The target is a pyruvate kinase C-terminal domain-containing protein from an Elusimicrobiota bacterium, and the binder is a 63-residue minibinder.

Target sequence: MTEKTITYLHKAGLAETKACVKAAAKRAKELGIRQIVVSTTSGRSALNMAQALKDIGHKAEVIGVGYSAEYAAKWGAFDSKIQGQAEKLGARFIKGTHIMGGLDSAVASSLGGAVPGKIIAAAYYTFGQGCKVAVEVAAMAADQGCVSAKNPVISLGGTAEGVDTALVLNPATASQLFSLKIREVVCMVSGKM

Starting binder sequence: SSDYERFKVMTDAELDAQGQATMREIRRLERALAADPGSRRIARQLDKARANWGAIKALLGLP

Backbone model:
């Protein structure tokens, strides 16, 4: 049995992103994790993650996960300067259709009712929005062949903007989502009690 | 705090429109705060808009 600490944040979203990425970088070094998945709109969270890894001298691939082309046009695309800065630090970027939205959102909009993706998302939201997003972007990266169940990763997600949750997990593709294993919660929002 | 109770009774089409308006407001407030970094009023408005965006994203299932 081994005891581990969790970094608990007071605020969701952008406000404490630096603490979240620092906790993730430290844990990646402790576990020898070589791949880190980060939800990002502009690329800023991926840049922050890559910088935090550089600051502690830990080599890991940062995979920034953004929106599909349609959703990027609506909700925000990568900023070319931020993306370039992160890539110089070894990050790479992918885009994709979010697995708990996408098709299920189309079904909900056209036909109504509770759809599987929204139900699954609701369960993860009980750990915070960042938890759902961290699971989702890890599956998106697995779908594109960037990560696999054979190698644990740290995956980061957030609320609105930034990151506020960091999980150690074994990834899975969307079709194998229930084989995904959350191993540790490195950082999450506790908020006020 | 967010306006979650107002959003949760909206259709996905209404939430989409509300999300677009909230994103535009966030960008406007970010520019305003950059021009006036000490403004507690603008900072509070930005915090509210970001909380609303978070709630809308969750209801839409966005990452």
């Amino acid at each position: 049995m081994t005891e581990k600490t969790i970094t608990y944040l007071h605020k969701a979203g952008l406000a404490e992103t630096k603490a979240c990425v620092k906790a993730a970088a430290k844990r990646a070094k402790e576990l020898g994790i070589r791949q880190i998945v980060v939800s990002t709109t502009s690329g800023r969270s991926a840049l922050n993650m890559a910088q935090a890894l550089k600051d502690i001298g830990h080599k890991a691939e940062v995979i920034g996960v953004g929106y599909s082309a349609e959703y990027a046009a609506k909700w925000g695309a990568f900023d070319s300067k931020i993306q370039g800065q992160a890539e110089k630090l070894g990050a790479r970027f992918i885009k994709g259709t979010h697995i708990m939205g996408g098709l299920d959102s189309a079904v909900a909009s056209s036909l109504g009712g509770a759809v599987p993706g929204k139900i699954i998302a609701a369960a993860y939201y009980t750990f915070g929005q960042g938890c759902k997003v961290a699971v989702e972007v890890a599956a998106m990266a697995a779908d594109q062949g960037c990560v696999s169940a054979k190698n644990p990763v740290i995956s980061l997600g957030g609320t609105a903007e930034g990151v506020d949750t960091a999980l150690v997990l074994n990834p899975a593709t969307a079709s194998q989502l229930f084989s995904l294993k959350i191993r540790e919660v490195v950082c999450m929002v506790s908020g006020k009690m | 705090s967010s306006d979650y109770e107002r959003f949760k009774v909206m259709t996905d089409a209404e939430l989409d429109a509300q999300g677009q308006a909230t994103m535009r407001e966030i960008r406007r407030l970010e520019r305003a705060l950059a021009a006036d970094p000490g403004s507690r009023r603008i900072a509070r408005q930005l915090d509210k808009a970001r909380a609303n965006w978070g709630a809308i994203k969750a209801l839409l299932g966005l990452p």

All structures and binding effects described here are predicted by computation, and none has been measured.

The site on the target includes the aromatic residues Tyr67, Tyr71, Trp75 and Tyr125, the lysines Lys74, Lys118 and Lys132, and a loop carrying Ala160 and Glu161. The binder meets it with its second and third helices and a short C-terminal tail. Each trial is compared with the parent, the best design up to that point.

Trial 1. Is this binder improved by p.Ala58Arg?

Result: It appears so; predicted binding rises, and the variant becomes the parent. In the binder's third helix, Ala58 lies against target Tyr125 and Gln129 and makes a backbone hydrogen bond to Tyr125. Arginine keeps the same partners. Its longer side chain may cover them more fully, but no new contact explains the gain.

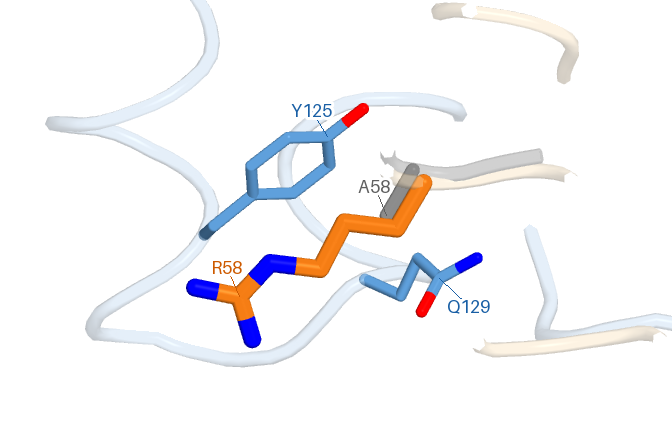
Binder substitution p.Ala58Arg beside target Tyr125 and Gln129, with the old side chain gray, the new one orange and target residues blue. Only one of the repeated predictions is pictured each time, with dashes for its possible hydrogen bonds; the discussion ignores those that don't recur across predictions.

Trial 2. Is it worth combining p.Arg58Val and p.Leu62Lys?

Result: Probably not; binding is predicted to fall sharply. The variant cannot be placed reliably on the target, so its contacts are unknown. Valine is a poor helix former, and lysine brings a charge where the tail's Leu62 rested on target Tyr71 and Trp75. Either could be responsible.

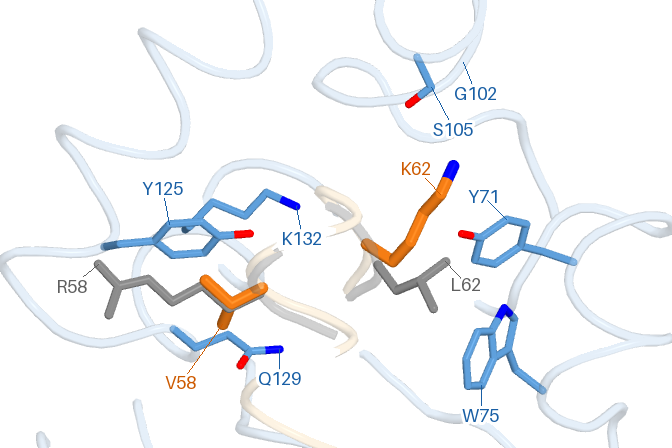
Substitutions p.Arg58Val and p.Leu62Lys near target Tyr71, Trp75, Tyr125 and Gln129.

Trial 3. Is the variant with p.Leu59Trp and p.Leu62Val a stronger binder?

Result: No, it is predicted to be weaker. Binder position 59, in the third helix, goes from grazing target Lys118 to making a backbone hydrogen bond with it, and binder Asp12 gains a salt bridge to that lysine. Val62 touches target Tyr67 as well as Tyr71 and Trp75. These added contacts do not explain the decline, and the trial cannot separate the substitutions.

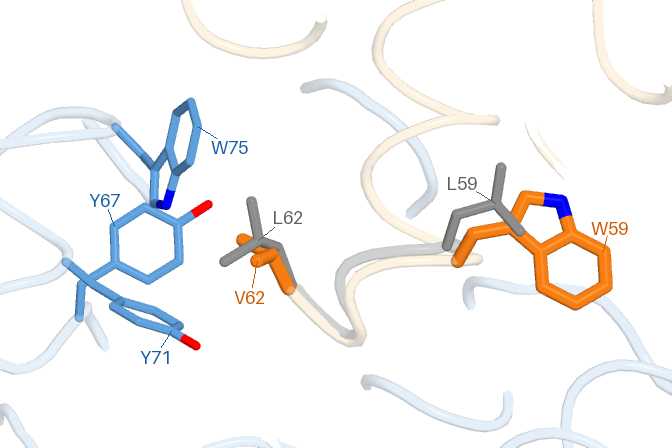
Substitutions p.Leu59Trp and p.Leu62Val, with target Tyr67, Tyr71 and Trp75.

Trial 4. What does p.Leu62Trp do to affinity for the target?

Result: It lowers predicted affinity greatly. Tryptophan keeps leucine's packing partners, target Tyr71 and Trp75, and adds a hydrogen bond to Tyr71, while binder Asp12 again pairs with target Lys118. However, binder Leu60 leaves target Trp75, and binder Arg27 loses its salt bridge to target Glu161. The large ring may fit only by displacing other parts of the interface.

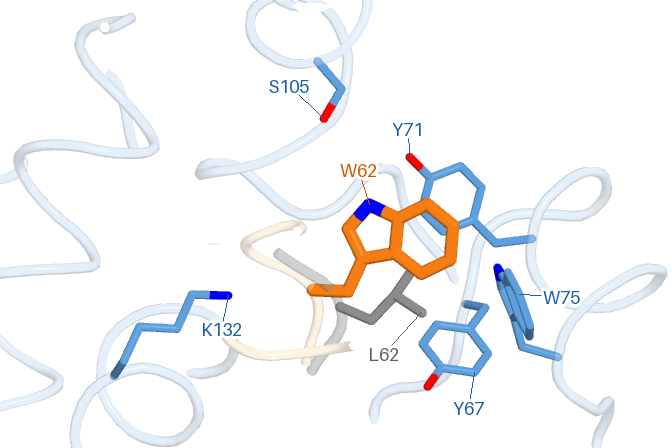
Substitution p.Leu62Trp among target Tyr67, Tyr71 and Trp75.

Trial 5. Is the binder improved by p.Asp12Ser with p.Arg27Met?

Result: It appears not; predicted binding is about the same, and the parent stays. Both positions lie in the binder's second helix. Ser12 only brushes target Ser109, to which aspartate was hydrogen bonded, and uncharged Met27 gives up the salt bridge to target Glu161. Binder Gln20 gains a hydrogen bond to the backbone of target Lys74. The lost bonds seem dispensable, unless that gain offsets them.

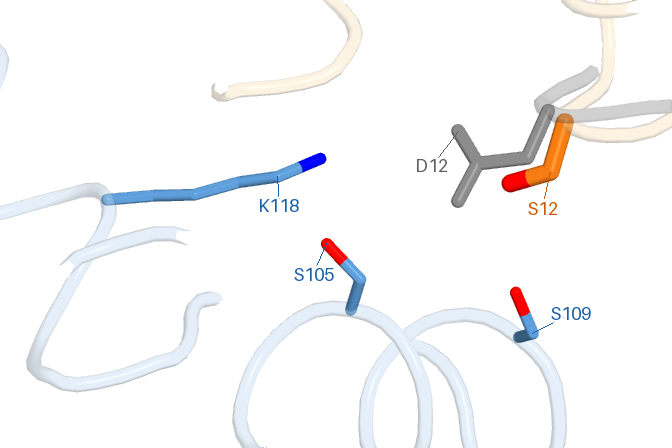
Substitution p.Asp12Ser near target Ser105, Ser109 and Lys118.

Trial 6. Would p.Gly19Leu be worth making?

Result: Probably not; a large loss of binding is predicted, and no dependable bound structure emerges. Gly19, in the binder's second helix, sits just within reach of target Trp75. Glycine has no side chain, so it may allow a close approach that leucine blocks.

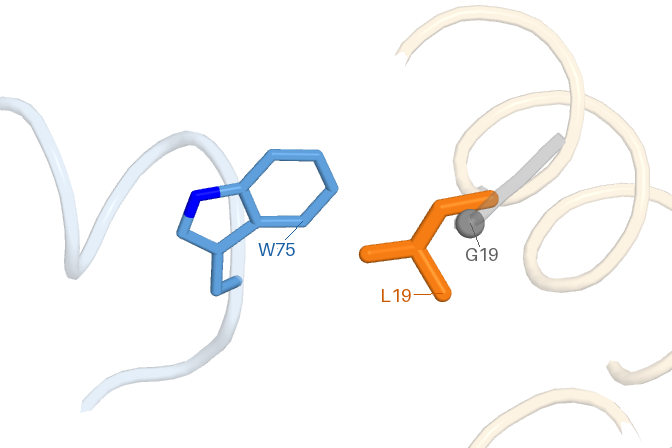
Substitution p.Gly19Leu beside target Trp75.

Trial 7. Is the p.Pro63Leu variant a stronger binder?

Result: Yes, it is predicted to be stronger, and it becomes the parent. The binder's terminal proline packs against target Tyr67, His98 and Val133, with a backbone hydrogen bond to Tyr67. Leucine retains all this and reaches on to target Glu136, Val137 and Met140, plausibly filling a largely nonpolar recess. Binder Leu62 also gains packing on target Tyr67 and a backbone hydrogen bond to target Lys132, and binder Gln20 bonds to the backbone of target Lys74.

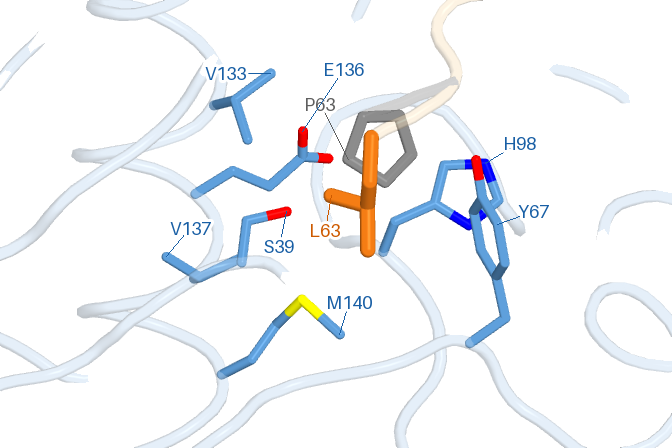
Substitution p.Pro63Leu with target Tyr67, His98, Val133, Glu136, Val137 and Met140.

Trial 8. What do p.Met23Val and p.Gly61Thr together do to affinity?

Result: They leave predicted affinity about unchanged, so neither is kept. In the binder's second helix, the shorter Val23 loses methionine's contact with target Trp75. In the tail, Thr61 keeps glycine's backbone hydrogen bond to target Lys132 and adds packing on target Lys118. A loss and a gain may cancel, or both may be minor.

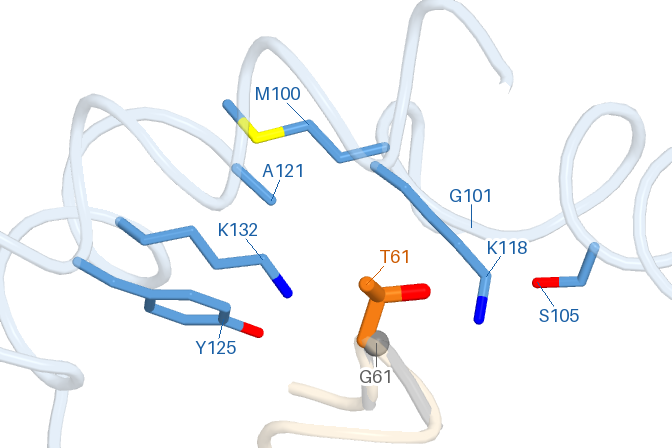
Substitution p.Gly61Thr near target Lys118 and Lys132.

Trial 9. Does p.Arg50Tyr improve the binder?

Result: Apparently not; predicted binding hardly changes, and the parent stands. Arg50, in the binder's third helix, forms a salt bridge with target Glu161, whereas tyrosine simply rests against it. The charge pair may be worth little, as often happens near water, or the packing may compensate.

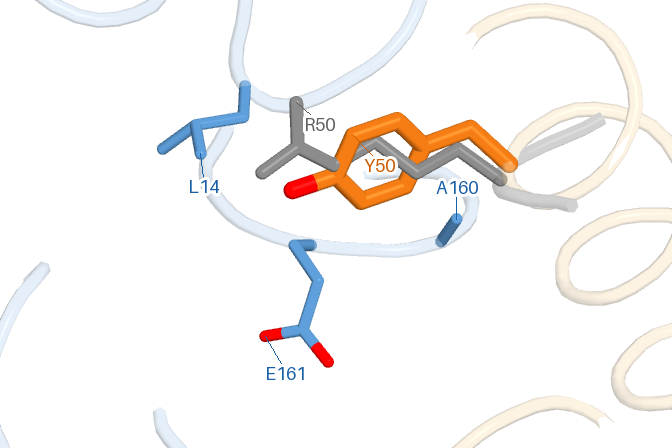
Substitution p.Arg50Tyr near target Leu14, Ala160 and Glu161.

Trial 10. Is p.Glu30Asp worth it?

Result: Not for binding; no real change is expected, and it is set aside. Glu30, in the binder's second helix, puts a negative charge near target Glu161. Aspartate is shorter but remains negative and close, so any repulsion probably persists. Binder Arg27 loses its salt bridge to that target glutamate, again without evident cost.

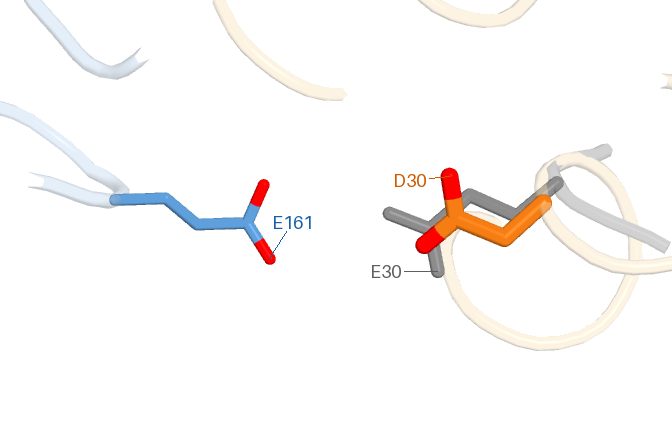
Substitution p.Glu30Asp beside target Glu161.

Trial 11. Is the p.Gly61Val variant a stronger binder?

Result: No, it is predicted to bind about as well, and the parent is retained. Valine preserves the tail's backbone hydrogen bond to target Lys132 and adds packing against target Met100, Gly101 and Lys118. There seems to be room for a small branched side chain, but the extra contact brings no clear benefit here.

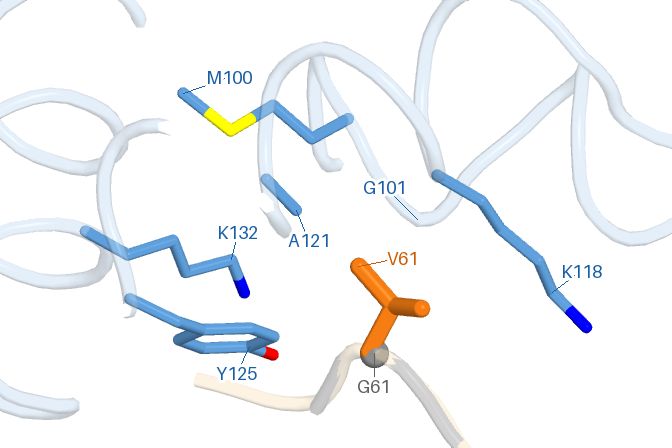
Substitution p.Gly61Val with target Met100, Gly101, Lys118 and Lys132.

Trial 12. What does p.Arg40Pro do to affinity?

Result: It leaves predicted affinity essentially unchanged and is not carried forward. Position 40 is in the binder's third helix, and neither residue makes lasting contact with the target. Proline often disrupts helices, but is probably tolerated this near the start of one.

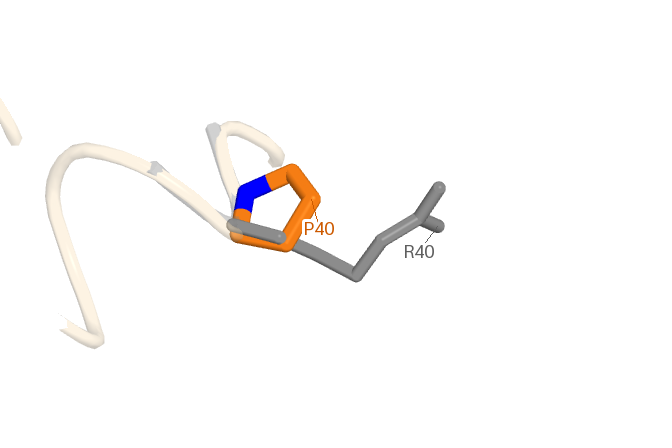
Substitution p.Arg40Pro, with no target residue close enough to be drawn.

Trial 13. Is the binder improved by p.Gly54Tyr with p.Arg58Phe?

Result: It appears not; predicted binding worsens greatly, and the variant has no reliable placement. In the parent, Gly54 makes a backbone hydrogen bond to target Gln129, and Arg58, a helical turn away, lies on target Tyr125. Rigid rings may crowd this closely fitted face, though neither substitution can be blamed individually.

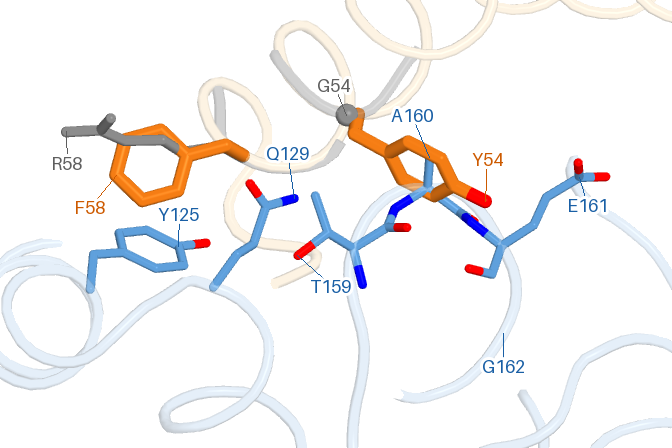
Substitutions p.Gly54Tyr and p.Arg58Phe, laid onto the parent's pose, near target Tyr125, Gln129, Ala160 and Glu161.

Trial 14. Is p.Leu62Val worth making on its own?

Result: Probably not; binding is predicted to fall. The shorter valine still touches target Tyr71 and Trp75 but loses Tyr67, and binder Leu63 loses its backbone hydrogen bond to that tyrosine. New contacts, including binder Lys57 with target Tyr67 and binder Asp12 with target Lys118, do not make up the difference. Since tryptophan also fares poorly, leucine's size and shape seem to suit this spot.

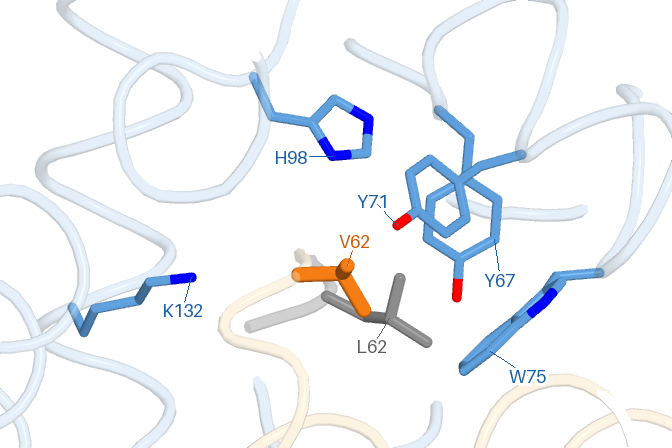
Substitution p.Leu62Val among target Tyr67, Tyr71 and Trp75.

Trial 15. Is the variant with p.Trp53Leu and p.Gly61Val a stronger binder?

Result: Yes, it is predicted to be stronger, and both substitutions are kept. In the binder's third helix, Leu53 holds on to target Ala160 but gives up tryptophan's contact with target Trp75. Val61 again packs against target Met100, Gly101 and Lys118, and binder Lys57 gains a hydrogen bond to target Tyr67. Because p.Gly61Val alone made little difference to this parent, the gain seems to need Leu53, either by itself or with valine. Less bulk may let the helix settle better.

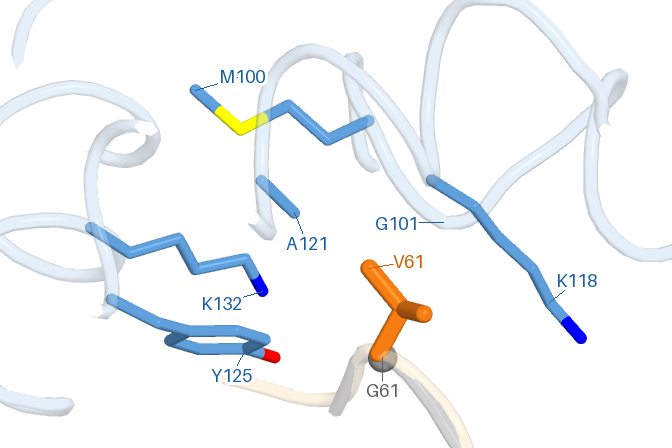
Substitution p.Gly61Val beside target Met100, Gly101, Lys118 and Lys132.

The best design carries p.Trp53Leu, p.Ala58Arg, p.Gly61Val and p.Pro63Leu. Its modelled interface is confident, and it is predicted to bind far better than the starting design.

Final binder sequence: SSDYERFKVMTDAELDAQGQATMREIRRLERALAADPGSRRIARQLDKARANLGAIKRLLVLL

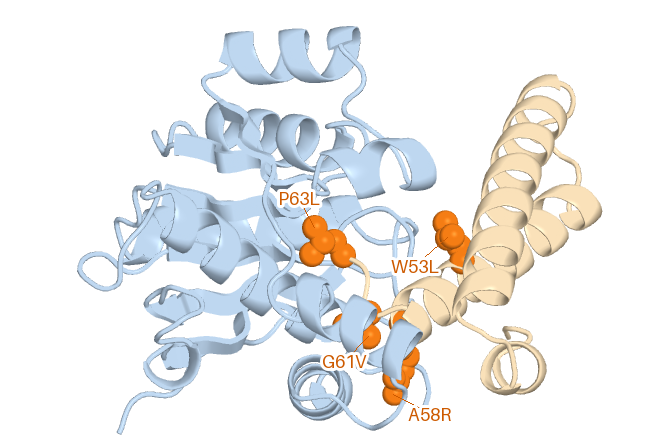
The whole final complex, with the target pale blue, the binder pale orange and side chains that differ from the start as orange spheres.

The predictions favor a binder anchored by its third helix and tail. They favor leucine at binder position 63, reaching toward target Val137 and Met140, and leucine at 62, against target Tyr67, Tyr71 and Trp75. Arginine is preferred to alanine at binder position 58, over target Tyr125 and Gln129, and leucine at 53 does well alongside valine at 61. The binder's salt bridges to target Glu161 appear less important.

The predictions argue against valine or tryptophan at binder position 62, and against bulk at Gly19, beside target Trp75. Lys62 with Val58, and Tyr54 with Phe58, are also disfavored in the binder, though each was tested only as a pair.